The target is RuvA, a bacterial protein that recognizes Holliday junctions as part of the branch migration complex. The site considered here is formed by several helices and nearby loops, and it mixes nonpolar, polar and charged side chains.

Target sequence: MIGFLQGKVLNLEADNVLLLVNQVGYEILLPATVVASVQNKLSDEFLNLYIYYHQTDRQPKPVLIGFDSAEEKDFFQLFITVDAIGPLKAAKAMEHSVSTIARAIENKDVAFLATLKGIGRRTAQKIVAALHGKAGRFLLAADEAGAGDGVSKTGTPSLPIQKAIDQVVDVLVQQLGHTPSAAKMMVAQALDRDPEIMTPEALFDEVYKGDVDA

The starting design, a helical minibinder of 93 residues: SRFMMVLRMVLRQLQRDAKTAGPAMRRALREAIREARRFVRVAEHRARYSEQEYKMSFRRFMRAIFLLFLNFGGQLHELRRLFQELLREYKKQ

This is the structural model for those sequences.
């Protein structure tokens, strides 16, 4: 049916987008991760969505659900094979990357799956029972992309927060020209705003949220 | 403007460094180039974008440069010099 749409964003809401495609506005429901991806696009950039077309005898008005990739759509289609998980519930539950959810399934992590929106412990147990052993291809695709370069992982592994602080301060001083005292202050203020930061990347992002305001 | 001149110099330097970089550094440089091109477009056509879009594009560019310096800063001396000048010009705006 409708499997792919390319257009410009006319309006973005918490769980849907109005996409202008050749003078026609399509209302498309989006998983939370796709909403976040759309928020990172400029207003004049085209958005490409892979579409799941949902229409049944009990839902005669068609619903479009959009994904960033064919792989994400394929995982969604696997996910809705689980009893008690329909397309609308599945779209709301996909709050994390496909690889993250697939990893939880293959590790039988019922506790994590039960944290997904609209997914309780009983439904999480059904997901593991139905899909364990079937989500592996979604692990490998993500793991292969992430396993490329050991250097790129030095800043991603679980580092002590002090190591992340030292790394960000070093870049601010050595590469960006701040004084050591200013850099330490900037980092301290960032951690005060968000104490849950655990990576140098997230810390750097938070540091400049405070500095780039006019 | 001087800011735009320095910004274009940063983009050109990223492109020059990418031509001689090994695979890991080239990947980081390509991401930085992508974000730099986006920000150049936003800055050149400032009136077409909201302040939020401008700030978002700048922060994405800054993040890409941070990751590049975090992992490869010792090998990117000219880029560092140009980027420090870019930040000085940014604060003048």
């Amino acid at each position: 049916m409708i499997g792919f749409l390319q257009g410009k964003v006319l309006n973005l809401e918490a769980d849907n987008v109005l996409l202008l495609v050749n003078q026609v506005g399509y209302e498309i429901l989006l998983p939370a991760t796709v909403v976040a991806s759309v928020q990172n696009k400029l207003s004049d950039e085209f958005l490409n969505l892979y579409i799941y077309y949902h229409q049944t005898d009990r839902q005669p008005k068609p619903v479009l659900i959009g994904f960033d990739s064919a792989e994400e759509k394929d995982f969604f289609q696997l996910f809705i094979t689980v009893d008690a998980i329909g397309p609308l519930k599945a779209a709301k539950a996909m709050e994390h990357s496909v690889s993250t959810i697939a990893r939880a399934i293959e590790n039988k992590d019922v506790a994590f799956l039960a944290t997904l929106k609209g997914i309780g412990r009983r439904t999480a147990q059904k997901i593991v029972a139905a899909l364990h052993g079937k989500a592996g291809r979604f692990l490998l695709a993500a793991d292969e992309a992430g396993a490329g370069d050991g250097v790129s992982k030095t800043g991603t592994p679980s580092l002590p927060i002090q190591k992340a602080i030292d790394q960000v301060v070093d870049v601010l001083v050595q590469q960006l020209g701040h004084t050591p005292s200013a850099a330490k202050m900037m980092v301290a203020q960032a951690l005060d705003r968000d104490p849950e930061i655990m990576t140098p990347e997230a810390l750097f992002d938070e540091v400049y949220k405070g500095d780039v305001d006019a | 403007s001087r800011f735009m001149m320095v910004l274009r110099m940063v983009l050109r330097q990223l492109q020059r460094d990418a031509k001689t970089a090994g695979p890991a550094m080239r990947r980081a440089l390509r991401e930085a180039i992508r974000e730099a091109r986006r920000f150049v477009r936003v800055a050149e056509h400032r009136a077409r974008y909201s302040e939020q879009e401008y700030k978002m594009s700048f922060r994405r560019f800054m993040r890409a440069i941070f990751l590049l310096f975090l992992n490869f800063g010792g090998q990117l001396h000219e880029l560092r010099r140009l980027f420090q000048e870019l930040l000085r010009e940014y604060k003048k705006q």

All structures and binding outcomes described here come from computational prediction, not from measurement. Each variant is made from the current lead and compared with it. At first this is the starting design, which has no reliably predicted position on RuvA.

## Variant 1

Q: What does R38F + F66E, in binder helices 2 and 3, do to binding?

A: The pair is predicted to weaken binding. Neither design is placed reliably, so contacts cannot show whether the new ring at 38 or the acid replacing a ring at 66 is responsible.

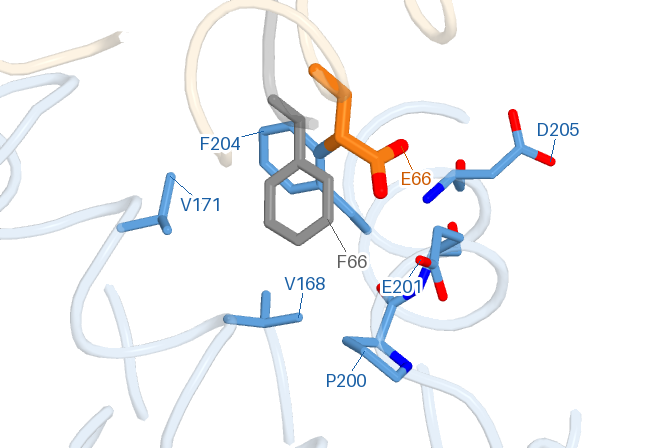
F66E with target V168, V171, P200, E201 and F204, showing the old side chain in gray, the new one in orange and target residues in blue. The close-ups each come from a single predicted structure, whose polar contacts are dashed; only those that persist from model to model count as bonds in the text.

## Variant 2

Q: How does the binder fare with A24G + R63D, in helices 2 and 3?

A: The result is a predicted loss, again without a dependable pose. Glycine can loosen a helix, and aspartate reverses the charge at 63, but their effects cannot be separated.

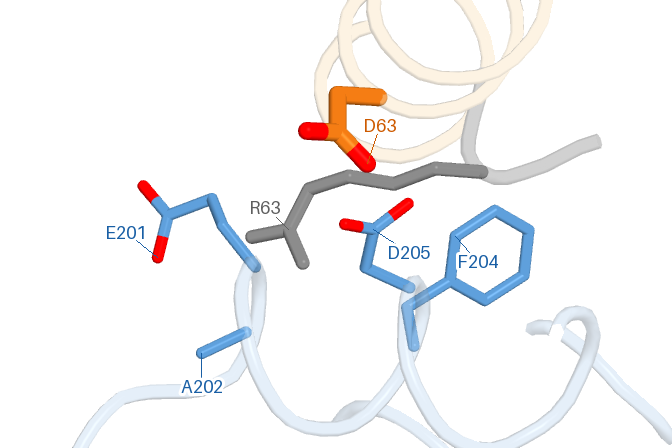
R63D with target E201, A202, F204 and D205.

## Variant 3

Q: What follows when R38V + K55I replaces positive charges in helices 2 and 3 with branched nonpolar groups?

A: Predicted binding stays about the same. A pose does emerge, with binder V38 grazing target L42 and E45 and binder I55 resting on target V212, but the starting design remains the current lead.

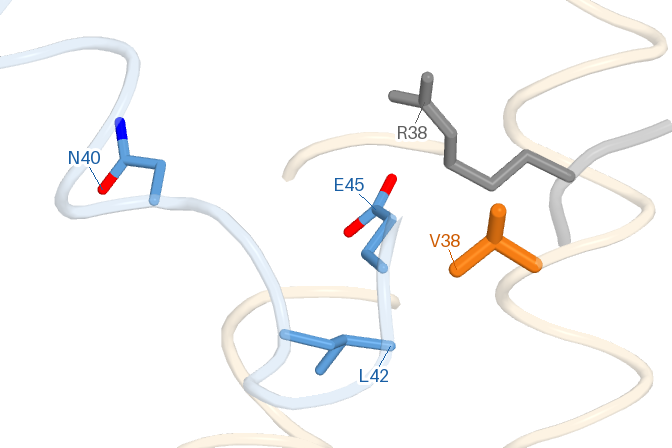
R38V with target N40, L42 and E45.

## Variant 4

Q: What is the effect of K55I + R60H, both in helix 3?

A: The modelled interaction is essentially unchanged. The binder's placement is uncertain, so I55 does not guarantee a defined pose.

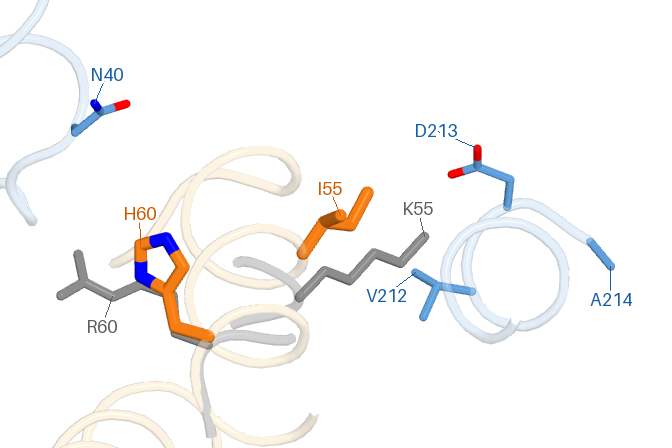
R60H and K55I with target N40, V212, D213 and A214.

## Variant 5

Q: What does R38K do alone in helix 2?

A: It makes no clear difference to predicted binding. Lysine preserves the positive charge, and there is still no trustworthy interface to inspect.

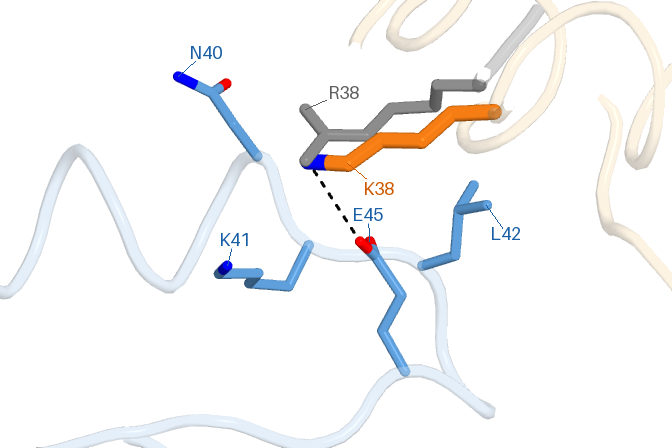
R38K with target N40, K41, L42 and E45.

## Variant 6

Q: How does the complex respond to F66Y, which adds a hydroxyl to a ring in helix 3?

A: The mutation is predicted to destabilize the complex. No reliable contacts explain this, although it suggests, along with the variant containing F66E, that position 66 tolerates polar groups poorly.

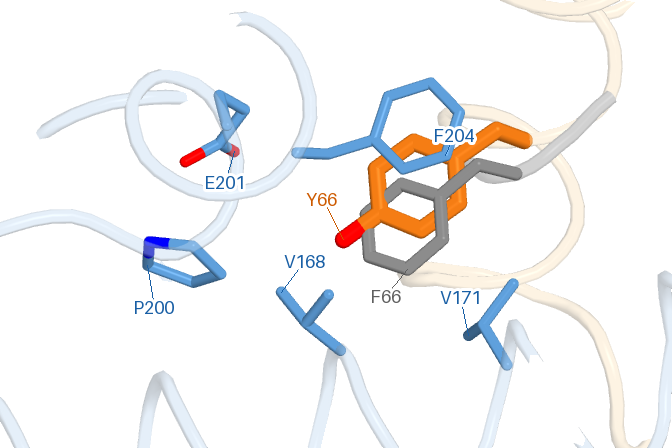
F66Y with target V168, V171, P200, E201 and F204.

## Variant 7

Q: What happens with R63L in helix 3?

A: It is predicted to strengthen binding, and this variant becomes the current lead. The binder now adopts a defined pose, with its L63 against target E201. Although glutamate is acidic, its side chain has a hydrocarbon stem, and a compact leucine may fit against it better than a long, flexible arginine.

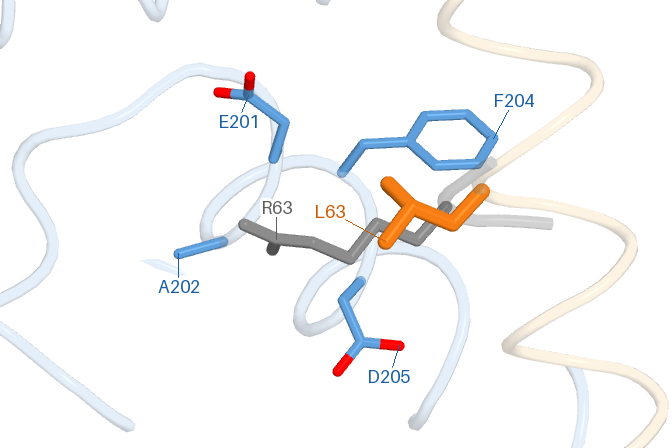
R63L with target E201, A202, F204 and D205.

## Variant 8

Q: With L63 in place, what does F66V do one helical turn away?

A: It causes a large predicted loss. In the current lead, binder F66 nestles among target V168, V171, P200 and F204, whereas the valine variant cannot be placed reliably. Valine is also nonpolar, so it is probably too small to fill this hydrophobic pocket.

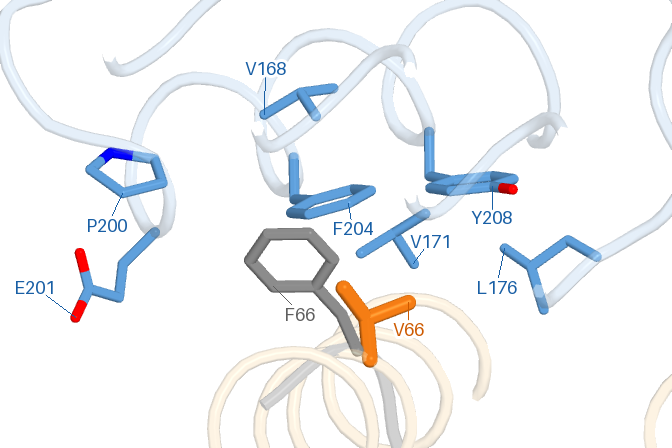
F66V with target V168, V171, L176, P200, F204 and Y208.

## Variant 9

Q: How does R80K + L87I, in helix 4, compare with the current lead?

A: The modelled interaction gets weaker. Beforehand, binder R80 lies against target Q175, and binder L87 brushes target L176 and Y208. Afterward the pose is uncertain. Both mutations conserve chemical character, which suggests that reach or shape matters at one or both positions.

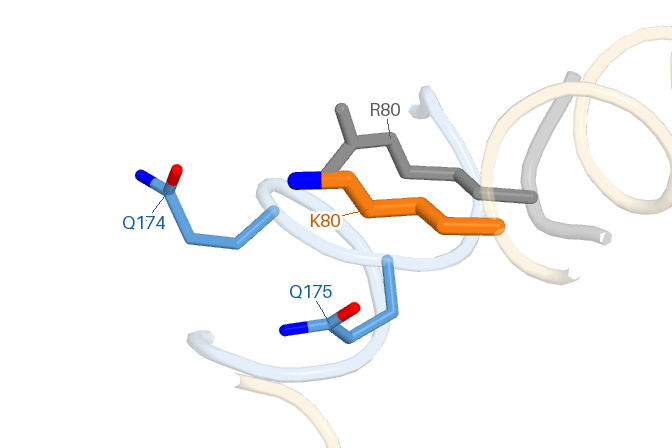
R80K with target Q174 and Q175.

## Variant 10

Q: What comes of A28L + L67R, in helices 2 and 3?

A: The pair brings a predicted gain, and both mutations join L63 in the current lead. Binder position 28 has no consistent target contact before or after. Binder L67 sits against target E201, while R67 only skims it. Elsewhere, binder F66 gains contact with E201, and binder K91 loses its salt bridge to target D211. A positive charge near E201 or a better-seated F66 might help, but neither mutation can be credited alone.

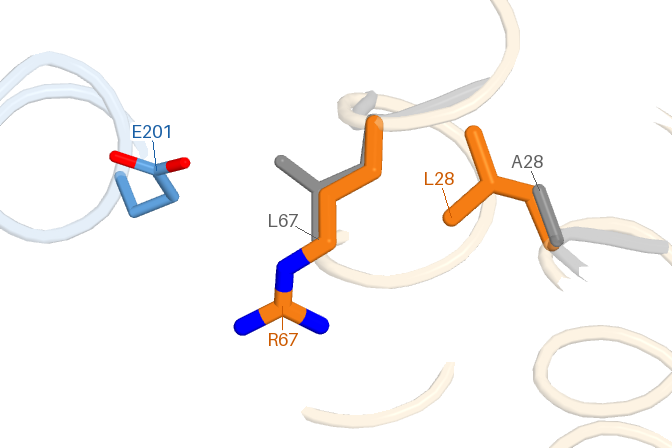
L67R and A28L with target E201, the old binder superimposed on the new pose.

## Variant 11

Q: Where does Q15E + R60K, in helices 1 and 3, leave the design?

A: Predicted binding holds level, and the current lead is kept. Binder position 15 makes no lasting target contact in either form. Binder R60 leans on target N40 and hydrogen-bonds to its backbone, while K60 hardly reaches it, so that hydrogen bond appears dispensable.

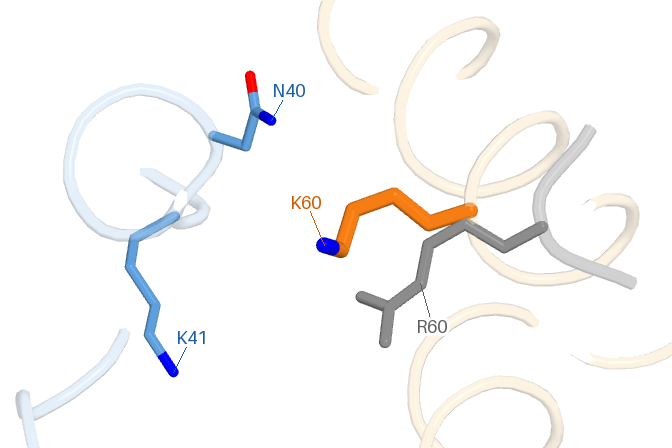
R60K with target N40 and K41.

## Variant 12

Q: What does R59Y + L63R do in helix 3?

A: It is predicted to weaken binding greatly. In the current lead, binder R59 forms a salt bridge with target D205 and lies against target K209 despite their like charges, while binder L63 contacts target E201. The variant has no dependable pose. Undoing R63L probably contributes, given variant 7, and removing the charge that pairs with D205 may add to the cost.

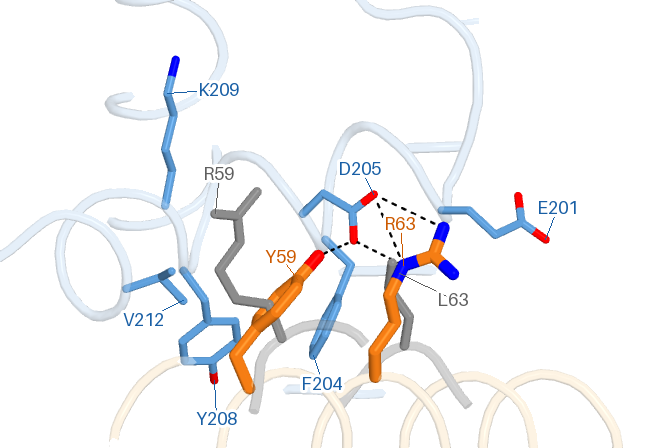
R59Y and L63R with target E201, F204, D205, Y208 and K209.

## Variant 13

Q: How does the binder fare with R41Y + F83M, in helices 2 and 4?

A: The modelled interaction gets much stronger, and both mutations are carried forward. Their own contacts do not explain this: Y41 gives up the salt bridge from binder R41 to target E45 without finding a steady partner, and M83 touches target L176 more lightly than F83 does.

Elsewhere, binder M62, F69 and Q84 gain contacts with target L176, V171 and G177, respectively, while binder V42 leaves target L42. The pair may let helices 3 and 4 settle more closely onto this largely nonpolar patch, though each mutation's share is unknown.

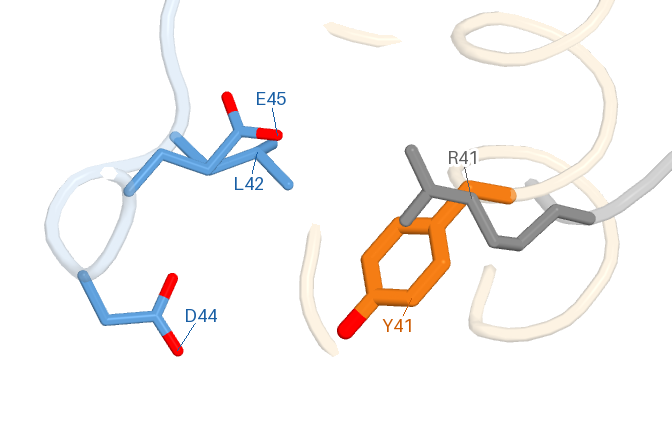
R41Y with target L42, D44 and E45.

## Variant 14

Q: What is the effect of L87W in helix 4?

A: It is predicted to destabilize the complex. Binder L87 now rests on target L176, whereas tryptophan lies against target H178, Y208 and V212 instead. Those new contacts apparently do not make up for a snug fit between two leucines.

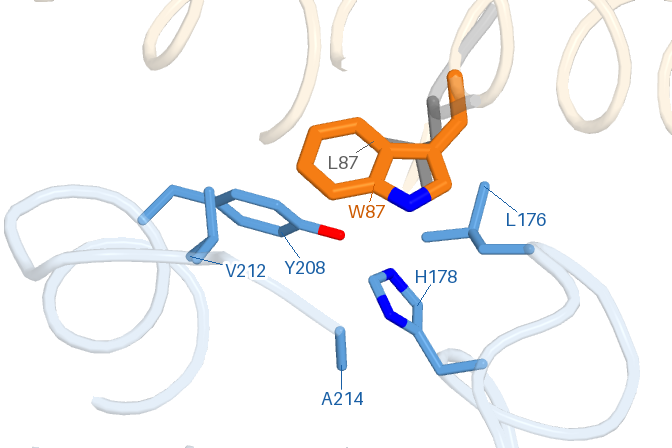
L87W with target L176, H178, Y208 and V212.

## Variant 15

Q: What happens when L28Y + R60W puts aromatic rings into helices 2 and 3?

A: A predicted loss follows. In the current lead, binder L28 has come to contact target L140, and binder R60 contacts target N40. Neither ring holds a steady target contact, the binder shifts, and its M56 also loses N40. One or both rings may be too bulky for the earlier arrangement.

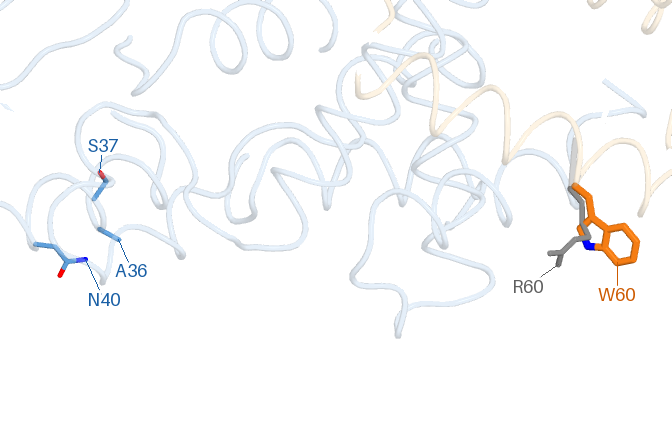
R60W with target A36, S37 and N40.

## Variant 16

Q: How does the complex respond to R38P + Y90S, in helices 2 and 4?

A: The modelled interaction weakens. Binder position 38 has no regular target partner either way, but proline could distort its helix. Binder Y90 covers target V212, whereas the small S90 only grazes target D213. The pose moves and binder M56 separates from target N40, and either mutation could be responsible.

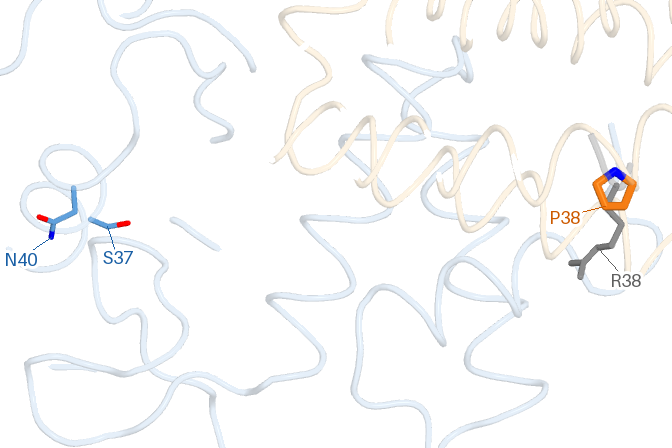
R38P with target S37 and N40.

## What the target wants

The best design overall is variant 13, which carries A28L + R41Y + R63L + L67R + F83M. It is predicted to bind far more strongly than the starting design, and its interface is modelled with confidence.

Final sequence: SRFMMVLRMVLRQLQRDAKTAGPAMRRLLREAIREARRFVYVAEHRARYSEQEYKMSFRRFMLAIFRLFLNFGGQLHELRRLMQELLREYKKQ

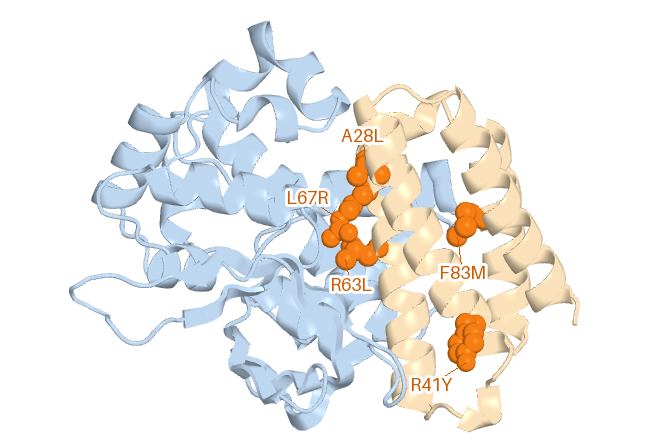
The whole final complex, with the target in pale blue, the binder in pale orange and side chains that differ from the start as orange spheres.

The predictions favor a hydrophobic face on binder helix 3. At its center, F66 fills the pocket formed by target V168, V171, P200 and F204. Binder F58, M62 and F69 extend the packing across target V171, L176, F204 and Y208. Leucine is favored at binder position 63, against target E201, and R63L is the only predicted gain traced to a single mutation.

Helix 4 adds L87 against target L176, Y90 against target V212, and a hydrogen bond from Q84 to the backbone of target Q175. Around this core, binder R27, R48 and R59 form salt bridges with target E71, D44 and D205, respectively, although none is tested alone. Some polar contacts appear expendable, since the salt bridges of binder R41 and K91 disappear in variants with predicted gains.

The predictions disfavor a smaller or more polar side chain at binder position 66, arginine and possibly aspartate at 63, and tryptophan at 87. Paired mutations give less certain warnings against large rings at 28, 59 and 60, proline at 38 and serine at 90. Overall, they favor nonpolar side chains sized to fit the target surface over added bulk.